The target is a rubrerythrin diiron-binding domain-containing protein from Planctomycetota, possibly a single domain of it.

Target sequence: MGIPFSVGEVLEIAQQIERNGARFYRRAAEQAPSARVGETLLELAAMEDRHEQVFAAMAADLSDVERRPPAYDPYDESVQYMRAAAGGHVFDLRTDPVEWLEGSRTMQQVLGRAMELEKDSIVYYLGVRGVMPDDVGRARVDGVIREEMGHLTLLNTMVSMADEEAGA

Starting design, a 64-residue minibinder with two helices: SKEDYIKFLKEYIKYIEKPIKKLEERIKNLSPDEKFLKKVYEEIIEKLKKFREILKNILKELES

Backbone model:
Amino acid sequence: MGIPFSVGEVLEIAQQIERNGARFYRRAAEQAPSARVGETLLELAAMEDRHEQVFAAMAADLSDVERRPPAYDPYDESVQYMRAAAGGHVFDLRTDPVEWLEGSRTMQQVLGRAMELEKDSIVYYLGVRGVMPDDVGRARVDGVIREEMGHLTLLNTMVSMADEEAGA
Amino acid sequence: SKEDYIKFLKEYIKYIEKPIKKLEERIKNLSPDEKFLKKVYEEIIEKLKKFREILKNILKELES
């Protein structure tokens, strides 16, 4: 296993990303211009909850070695570099994406922000896939990536629905 | 060790090339009318390239 950082930390960040995504979608649903848009946003939030559970189960299946940094990592900051590179730009954990919704936003702006967050998640999850220790874990991450790609198509369709309703 | 971490970074940077190449091939196979998918793939590619550059910069610092 020559991995110089904890796979558990990588999976914990993935859980936080999904948790924040679910919170974002639920808050966005409160601003929905119609029941249809609101229900779809709540479905997306539920899908994010399921993805959090997938990553949590993967983390629970890790061995003690995979859960901890290697004992001979004299550069304990190497884990910090990988976390920052994978999550720092894409997900600033010091900034809650729900706070962005507290501003005055159109539903089109909300949906566009959601699409950016989904693309950032896909990039991080491609990175997670690369450090998974076995084919089962990689397949589970691939399934999440596939669903996140489907979210982008759904969000794009919803932009058209929100534009029509805002124009009324 | 530092050398193990350097070896990991080199392998991981090489790994990141695979999804970039696959998405670039997907773009070439899209019809001209699939503009939304093309834009999505292009943006994911650009984000992956930025991530790769971050990793390369870390590698340069460790090898200096």
């Amino acid at each position: 296993m020559g991995i110089p950082f904890s796979v558990g930390e990588v999976l914990e960040i993935a859980q936080q990303i999904e948790r924040n995504g679910a919170r974002f979608y639920r808050r966005a649903a409160e601003q929905a211009p119609s029941a249809r848009v609101g229900e779809t946003l709540l479905e997306l939030a539920a899908m994010e909850d399921r993805h959090e559970q997938v990553f949590a189960a993967m983390a629970a299946d890790l061995s003690d070695v995979e859960r901890r940094p290697p004992a001979y990592d004299p550069y304990d900051e190497s884990v910090q570099y990988m976390r920052a590179a994978a999550g720092g730009h894409v997900f600033d954990l010091r900034t809650d994406p729900v706070e962005w919704l507290e501003g005055s936003r159109t539903m089109q702006q909300v949906l566009g922000r959601a699409m950016e967050l989904e693309k950032d998640s896909i990039v991080y999850y491609l990175g997670v896939r690369g450090v998974m220790p076995d084919d089962v874990g990689r397949a589970r991450v691939d399934g999440v990536i596939r669903e996140e790609m489907g979210h982008l198509t759904l969000l794009n369709t919803m932009v058209s629905m929100a534009d029509e309703e805002a124009g009324a | 060790s530092k050398e193990d971490y350097i070896k990991f970074l080199k392998e991981y940077i090489k790994y990141i090339e695979k999804p970039i190449k696959k998405l670039e091939e997907r773009i070439k196979n899209l019809s001209p009318d699939e503009k939304f998918l093309k834009k999505v793939y292009e943006e994911i590619i650009e984000k992956l390239k930025k991530f790769r550059e971050i990793l390369k910069n870390i590698l340069k610092e460790l090898e200096s």

The site is mostly helical, spanning target residues Ser78 to Ala85, Met115 to Val131 and Met149 to Asn156, with loop residues including Pro4, Phe5 and Tyr72. All structures and outcomes here come from computation, and none from experiment. Each variant changes the binder and is compared with the working design, the best up to that point.

## Variant 1

Tyrosine 5 changes to phenylalanine, phenylalanine 8 to tyrosine and tyrosine 12 to glutamate. Tyr5 originally rests on target Pro4 and Ser78, Phe8 on Pro4, Phe5 and Met82, and Tyr12 on Gly127 and Val131. Swapping these in is predicted to leave a far weaker binder, with no reliable pose. A charge against nonpolar Val131 may be costly, but the effects cannot be separated.

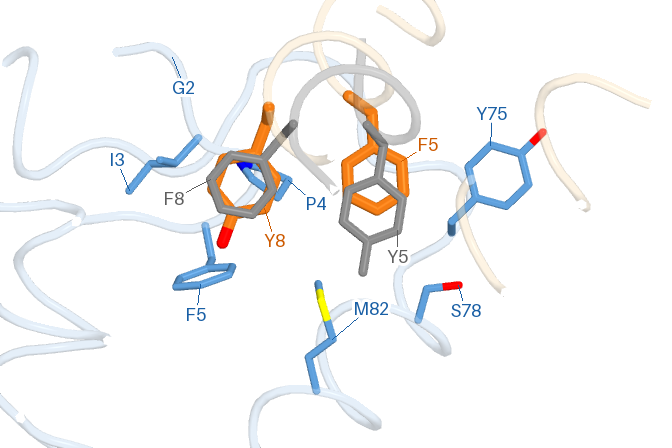
Tyrosine 5 to phenylalanine and phenylalanine 8 to tyrosine near target Pro4, Phe5 and Ser78, with old side chains gray, new ones orange and target residues blue. Dashes in these pictures mark polar contacts in a single prediction; a bond that most other predictions lack is treated as absent in the text.

## Variant 2

Serine 1 changes to leucine, glutamate 43 to lysine and phenylalanine 51 to tyrosine. Ser1 grazes target Tyr72, Glu43 forms a salt bridge with Lys119 near the like-charged Glu116, and Phe51 contacts Ala86. Following these changes, the modelled complex is far less stable and its arrangement uncertain. Repulsion between the new lysine and target Lys119 is one plausible cause.

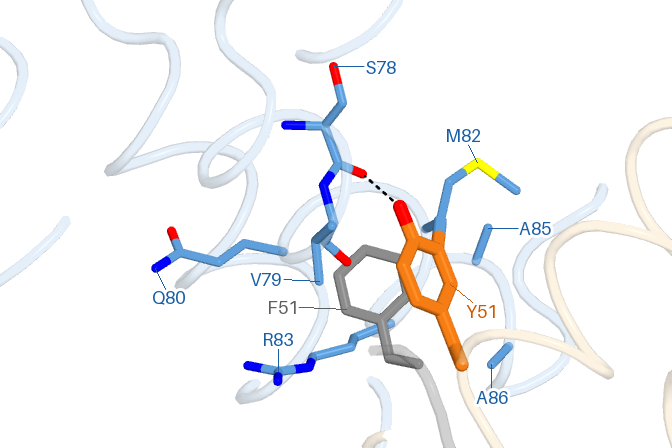
Phenylalanine 51 to tyrosine near target Met82, Ala85 and Ala86.

## Variant 3

Lysine 2 changes to threonine, leucine 9 to methionine and leucine 55 to phenylalanine. Of the old residues, only Leu9 reaches the target consistently, brushing Met82. If these changes were made, binding would be expected to suffer. No dependable pose emerges, and the sparse original contacts do not explain the loss.

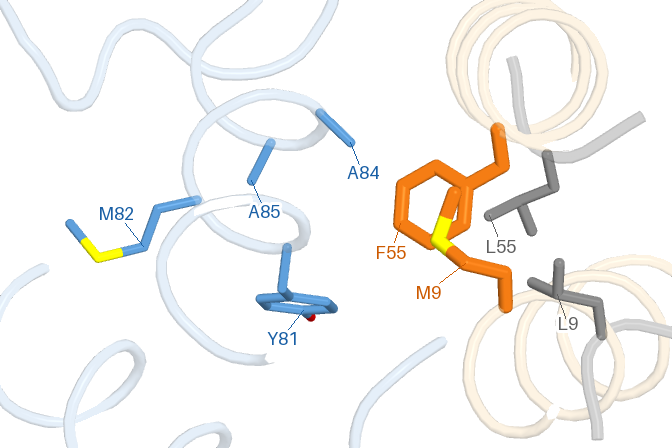
Leucine 55 to phenylalanine and leucine 9 to methionine near target Tyr81, Met82 and Ala85.

## Variant 4

Glutamate 43, the partner of target Lys119, changes to asparagine. Predicted binding after this change is much weaker, and the binder cannot be placed with confidence. A neutral amide cannot form a salt bridge, which suggests that pairing with Lys119 outweighs any repulsion from target Glu116.

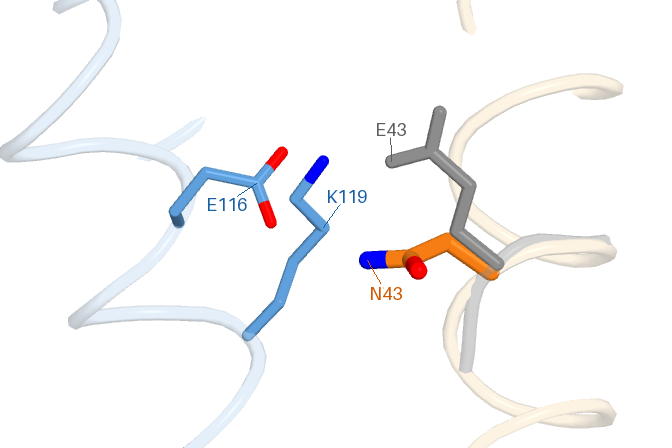
Glutamate 43 to asparagine near target Glu116 and Lys119, with the variant overlaid on the earlier pose.

## Variant 5

Lysine 2, which has no lasting target contact, changes to valine. Swapping in valine is predicted to leave an about equally good binder. It too stays clear of the target, which probably explains the indifference. The starting design remains the working design.

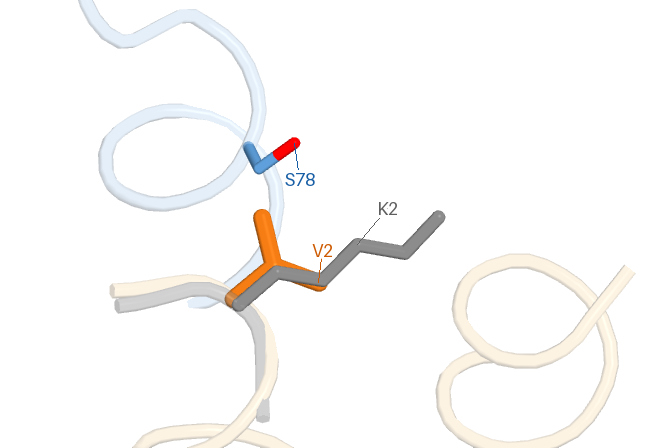
Lysine 2 to valine with target Ser78, the old binder overlaid on the new pose.

## Variant 6

Valine 40, which lies against target Met149, changes to arginine. Following this change, the computed complex is much less stable and lacks a trustworthy pose. A long cation probably suits this nonpolar contact poorly, especially with target Lys119 nearby.

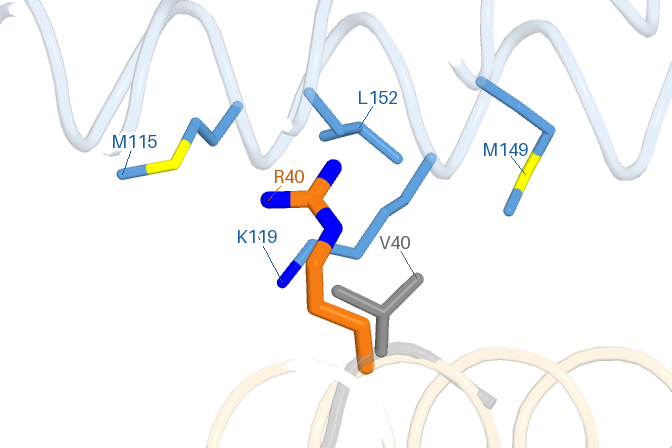
Valine 40 to arginine near target Met115, Lys119 and Met149, with the variant overlaid on the earlier pose.

## Variant 7

Tyrosine 12, which covers target Gly127 and Val131, changes to phenylalanine. With this change, predicted binding improves greatly, and the variant becomes the working design.

The pose shifts, and Phe12 reaches target Gly130 while keeping Gly127 and Val131. Binder Lys2 gains contact with target Tyr72, Tyr5 with Pro74, and Phe36 with Met115. Glycines leave a helix surface open to a flat ring, and removing a hydroxyl that may be awkward to bury probably lets this ring seat better.

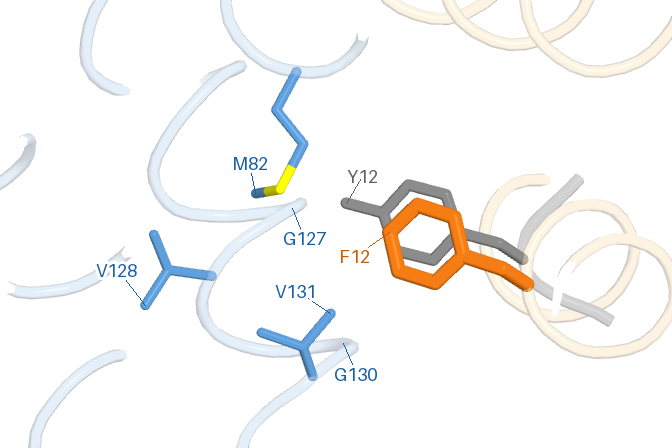
Tyrosine 12 to phenylalanine against target Gly127, Gly130 and Val131.

## Variant 8

Leucine 37, in light contact with target Thr153, changes to valine. Binding after this change is computed to be far weaker. Val37 has no persistent target contact, but so small a loss hardly explains the result. Valine's lower helix propensity may contribute.

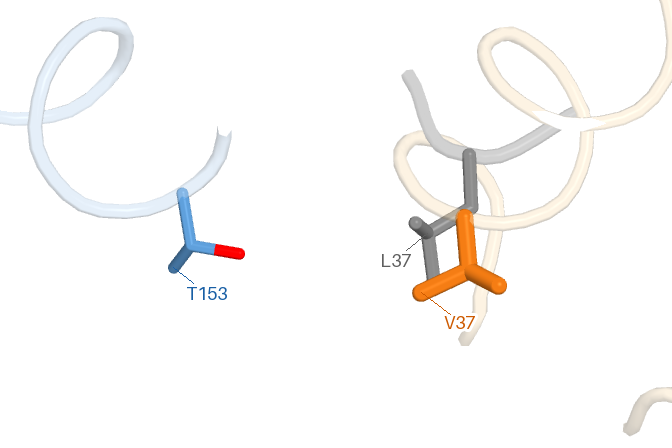
Leucine 37 to valine near target Thr153.

## Variant 9

Phenylalanine 12 changes to threonine, phenylalanine 36 to tryptophan and phenylalanine 51 to lysine. In the working design, Phe12 covers the target's glycine patch, Phe36 meets Met115, Leu152 and Asn156, and Phe51 meets Met82 and Ala85. Swapping these in is predicted to give a much weaker binder with no settled pose. Lost aromatic packing at 12 or 51, or crowding at 36, could each be responsible.

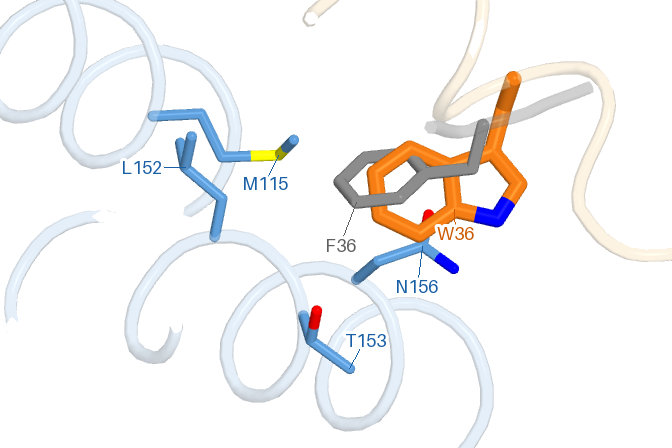
Phenylalanine 36 to tryptophan near target Met115, Leu152 and Asn156.

## Variant 10

Lysine 2 changes to valine, tyrosine 5 to isoleucine and lysine 47 to tryptophan. Lys2 now touches target Tyr72, while Tyr5 contacts Pro4, Tyr72 and Pro74 and hydrogen-bonds to Ser78. Lys47 forms a salt bridge with target Asp120 and lies along Val123. Following these changes, the modelled complex is far less stable, its geometry unresolved. The new side chains can make neither the hydrogen bond nor the salt bridge, and either loss may matter.

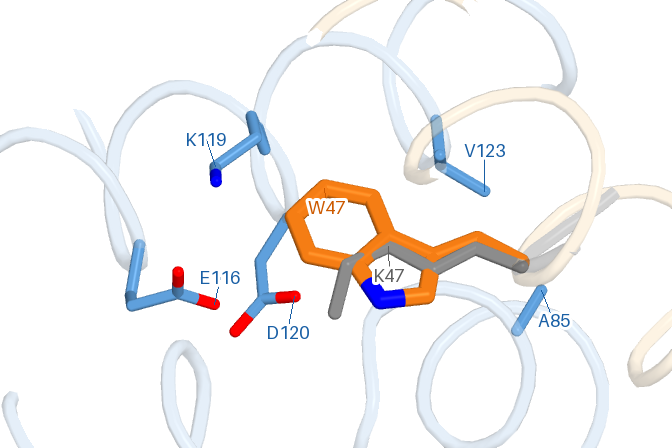
Lysine 47 to tryptophan near target Asp120 and Val123, with the variant overlaid on the earlier pose.

## Variant 11

Tyrosine 5 changes to asparagine, replacing the ring that contacts target Pro4, Tyr72, Pro74 and Ser78. If this change were made, binding would be expected to fall sharply.

The pose moves, leaving Asn5 against target Phe5 alone. Binder Val40 gains target Met149 and Phe51 gains Phe91, but Lys2 loses Tyr72, Phe12 loses Gly130, and Tyr15 loses its hydrogen bond to the Leu126 backbone. The large ring at 5 thus appears to help position the whole first helix.

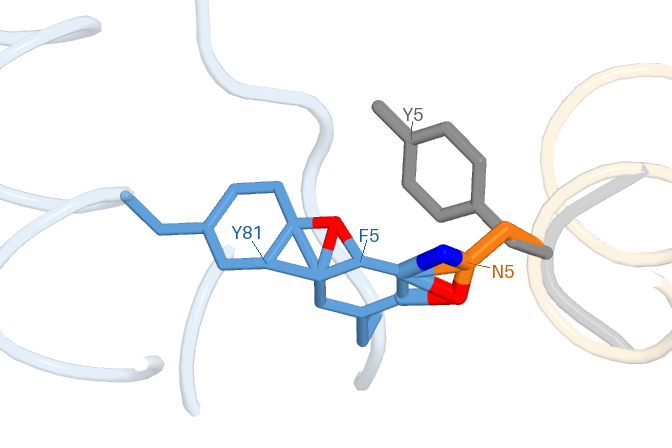
Tyrosine 5 to asparagine near target Phe5 and Tyr81, the old binder overlaid on the new pose.

## Variant 12

Lysine 2 changes to asparagine, glutamate 11 to aspartate and leucine 55 to glutamate. Lys2 rests on target Tyr72, whereas Glu11 and Leu55 only skim Met1 and Tyr81, respectively. Predicted binding after these changes is much weaker, with no credible pose. These modest contacts explain little, and the changes may instead unsettle the binder's own helices.

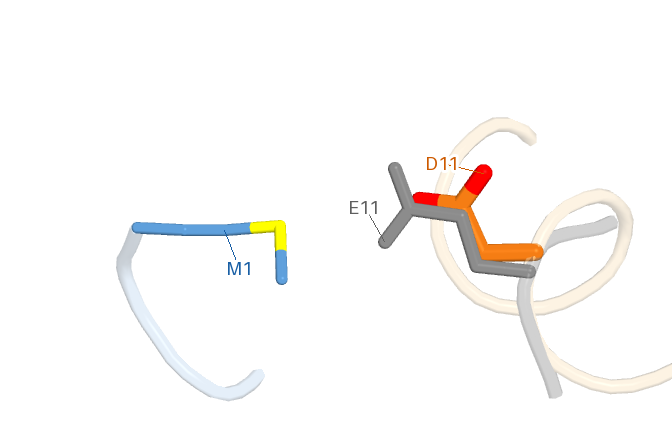
Glutamate 11 to aspartate near target Met1, with the variant overlaid on the earlier pose.

## Variant 13

Isoleucine 58, which sits against target Tyr81, changes to phenylalanine. Swapping in the ring is predicted to leave a weaker binder. Phe58 adds target Ser78 and Met82 to Tyr81, but binder Tyr5 loses target Pro74 and Ile44 loses Met149. The extra bulk seems to gain local contact at the expense of fit elsewhere.

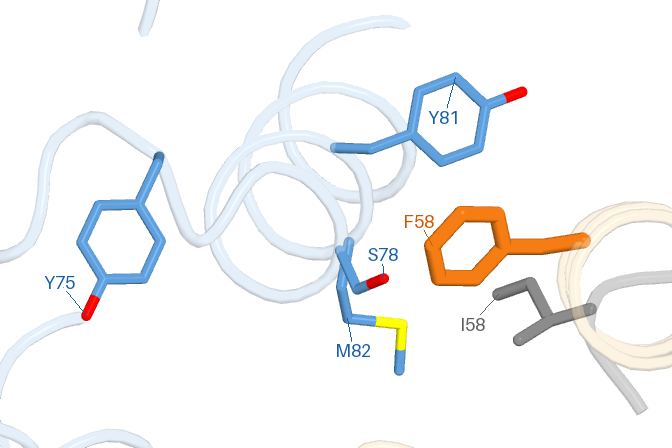
Isoleucine 58 to phenylalanine near target Ser78, Tyr81 and Met82.

## Variant 14

Phenylalanine 12 changes to methionine, tyrosine 15 to arginine and phenylalanine 36 to tyrosine. Phe12 and Tyr15 share target Gly130, Tyr15 hydrogen-bonds to the Leu126 backbone, and Phe36 contacts Met115, Leu152 and Asn156. Following these changes, the computed complex is far less stable and has no well-defined pose. Replacing the rings over the glycine patch with flexible chains is a likely contributor, though it is not isolated.

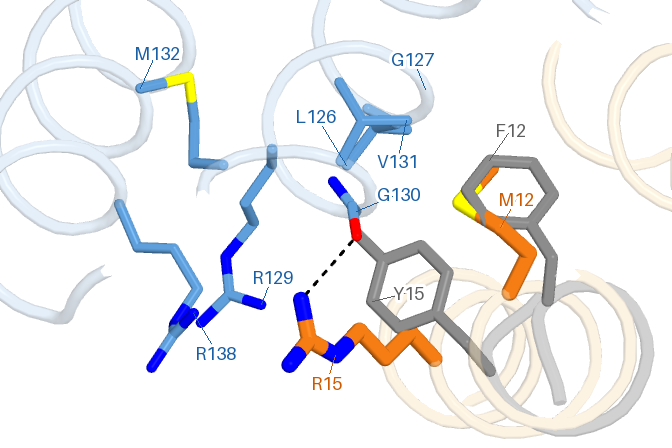
Tyrosine 15 to arginine and phenylalanine 12 to methionine near target Leu126, Gly130 and Val131.

## Variant 15

Phenylalanine 8 changes to tryptophan, glutamate 43 to aspartate and glutamate 61 to tyrosine. Phe8 contacts target Pro4, Phe5 and Val131, Glu43 pairs with Lys119 near Glu116, and Glu61 has no regular partner on the target. With these changes, predicted binding improves, and all three enter the working design.

Trp8 keeps the same partners, Asp43 preserves the salt bridge, and Tyr61 stays off the target. Binder Val40 regains target Met149. The larger ring at 8 may cover its nonpolar patch more fully, but no single change can be credited.

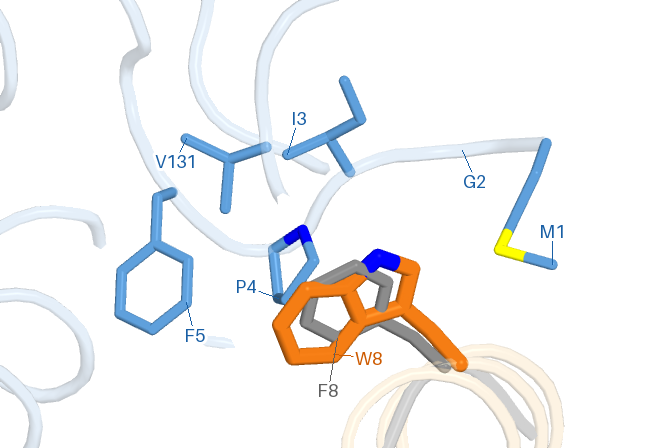
Phenylalanine 8 to tryptophan near target Pro4, Phe5 and Val131.

## Variant 16

Glutamate 11 changes to alanine, phenylalanine 12 to tryptophan and phenylalanine 36 to leucine. Glu11 makes no sustained target contact, Phe12 covers Gly127, Gly130 and Val131, and Phe36 meets Met115, Leu152 and Asn156. Binding after these changes is predicted to be far weaker.

In a shifted pose, Ala11 remains off the target, Trp12 loses Val131 and Leu36 keeps only Met115. Binder Trp8 trades target Phe5 for a hydrogen bond to the Gly130 backbone, Tyr15 leaves Leu126 and Gly130 for Arg129, and Leu23 reaches Met149. Too large a ring at 12, too small a side chain at 36, or both may displace the binder.

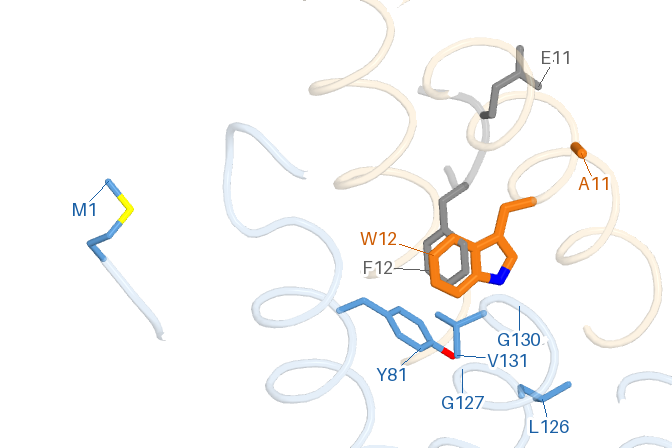
Phenylalanine 12 to tryptophan and glutamate 11 to alanine, with target Met1, Gly127, Gly130 and Val131.

## What the predictions favor

The best design overall is variant 15, which carries tyrosine 12 to phenylalanine, phenylalanine 8 to tryptophan, glutamate 43 to aspartate and glutamate 61 to tyrosine. It is predicted to bind far better than the starting design, in a confidently modelled pose.

Final design: SKEDYIKWLKEFIKYIEKPIKKLEERIKNLSPDEKFLKKVYEDIIEKLKKFREILKNILKYLES

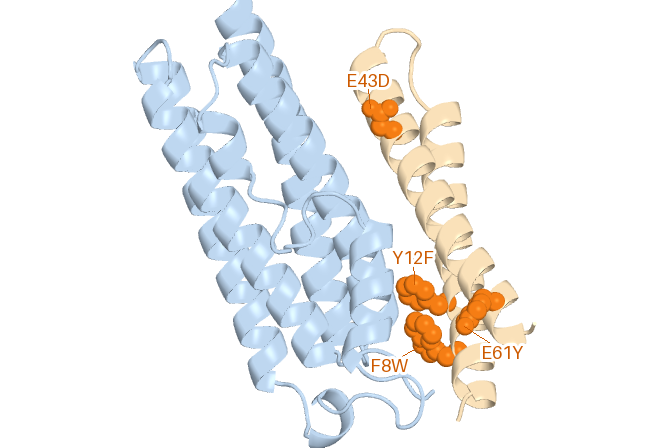
The final complex, with the target pale blue, the binder pale orange and side chains that differ from the start as orange spheres.

On the binder's first helix, the predictions favor a row of aromatics: Tyr5 against target Pro4 and Tyr72, Trp8 against Pro4, Phe5 and Val131, Phe12 over Gly127, Gly130 and Val131, and Tyr15 hydrogen-bonded to the Leu126 backbone. The evidence is clearest for phenylalanine over tyrosine at 12, and tyrosine over asparagine at 5.

On the second helix, they favor an acidic residue at 43 facing target Lys119 and, less certainly, lysine at 47 facing Glu116 and Asp120. Around these charges, the best design uses nonpolar side chains: Phe36 on target Met115 and Leu152, Val40 and Ile44 on Met149, Leu48 on Leu126, Phe51 and Ile54 on Ala85, and Ile58 on Tyr81.

The predictions argue against removing the negative charge at 43, placing arginine at 40, shortening Leu37 to valine or enlarging Ile58 to phenylalanine. Added contacts can be a poor trade when they disturb the fit elsewhere.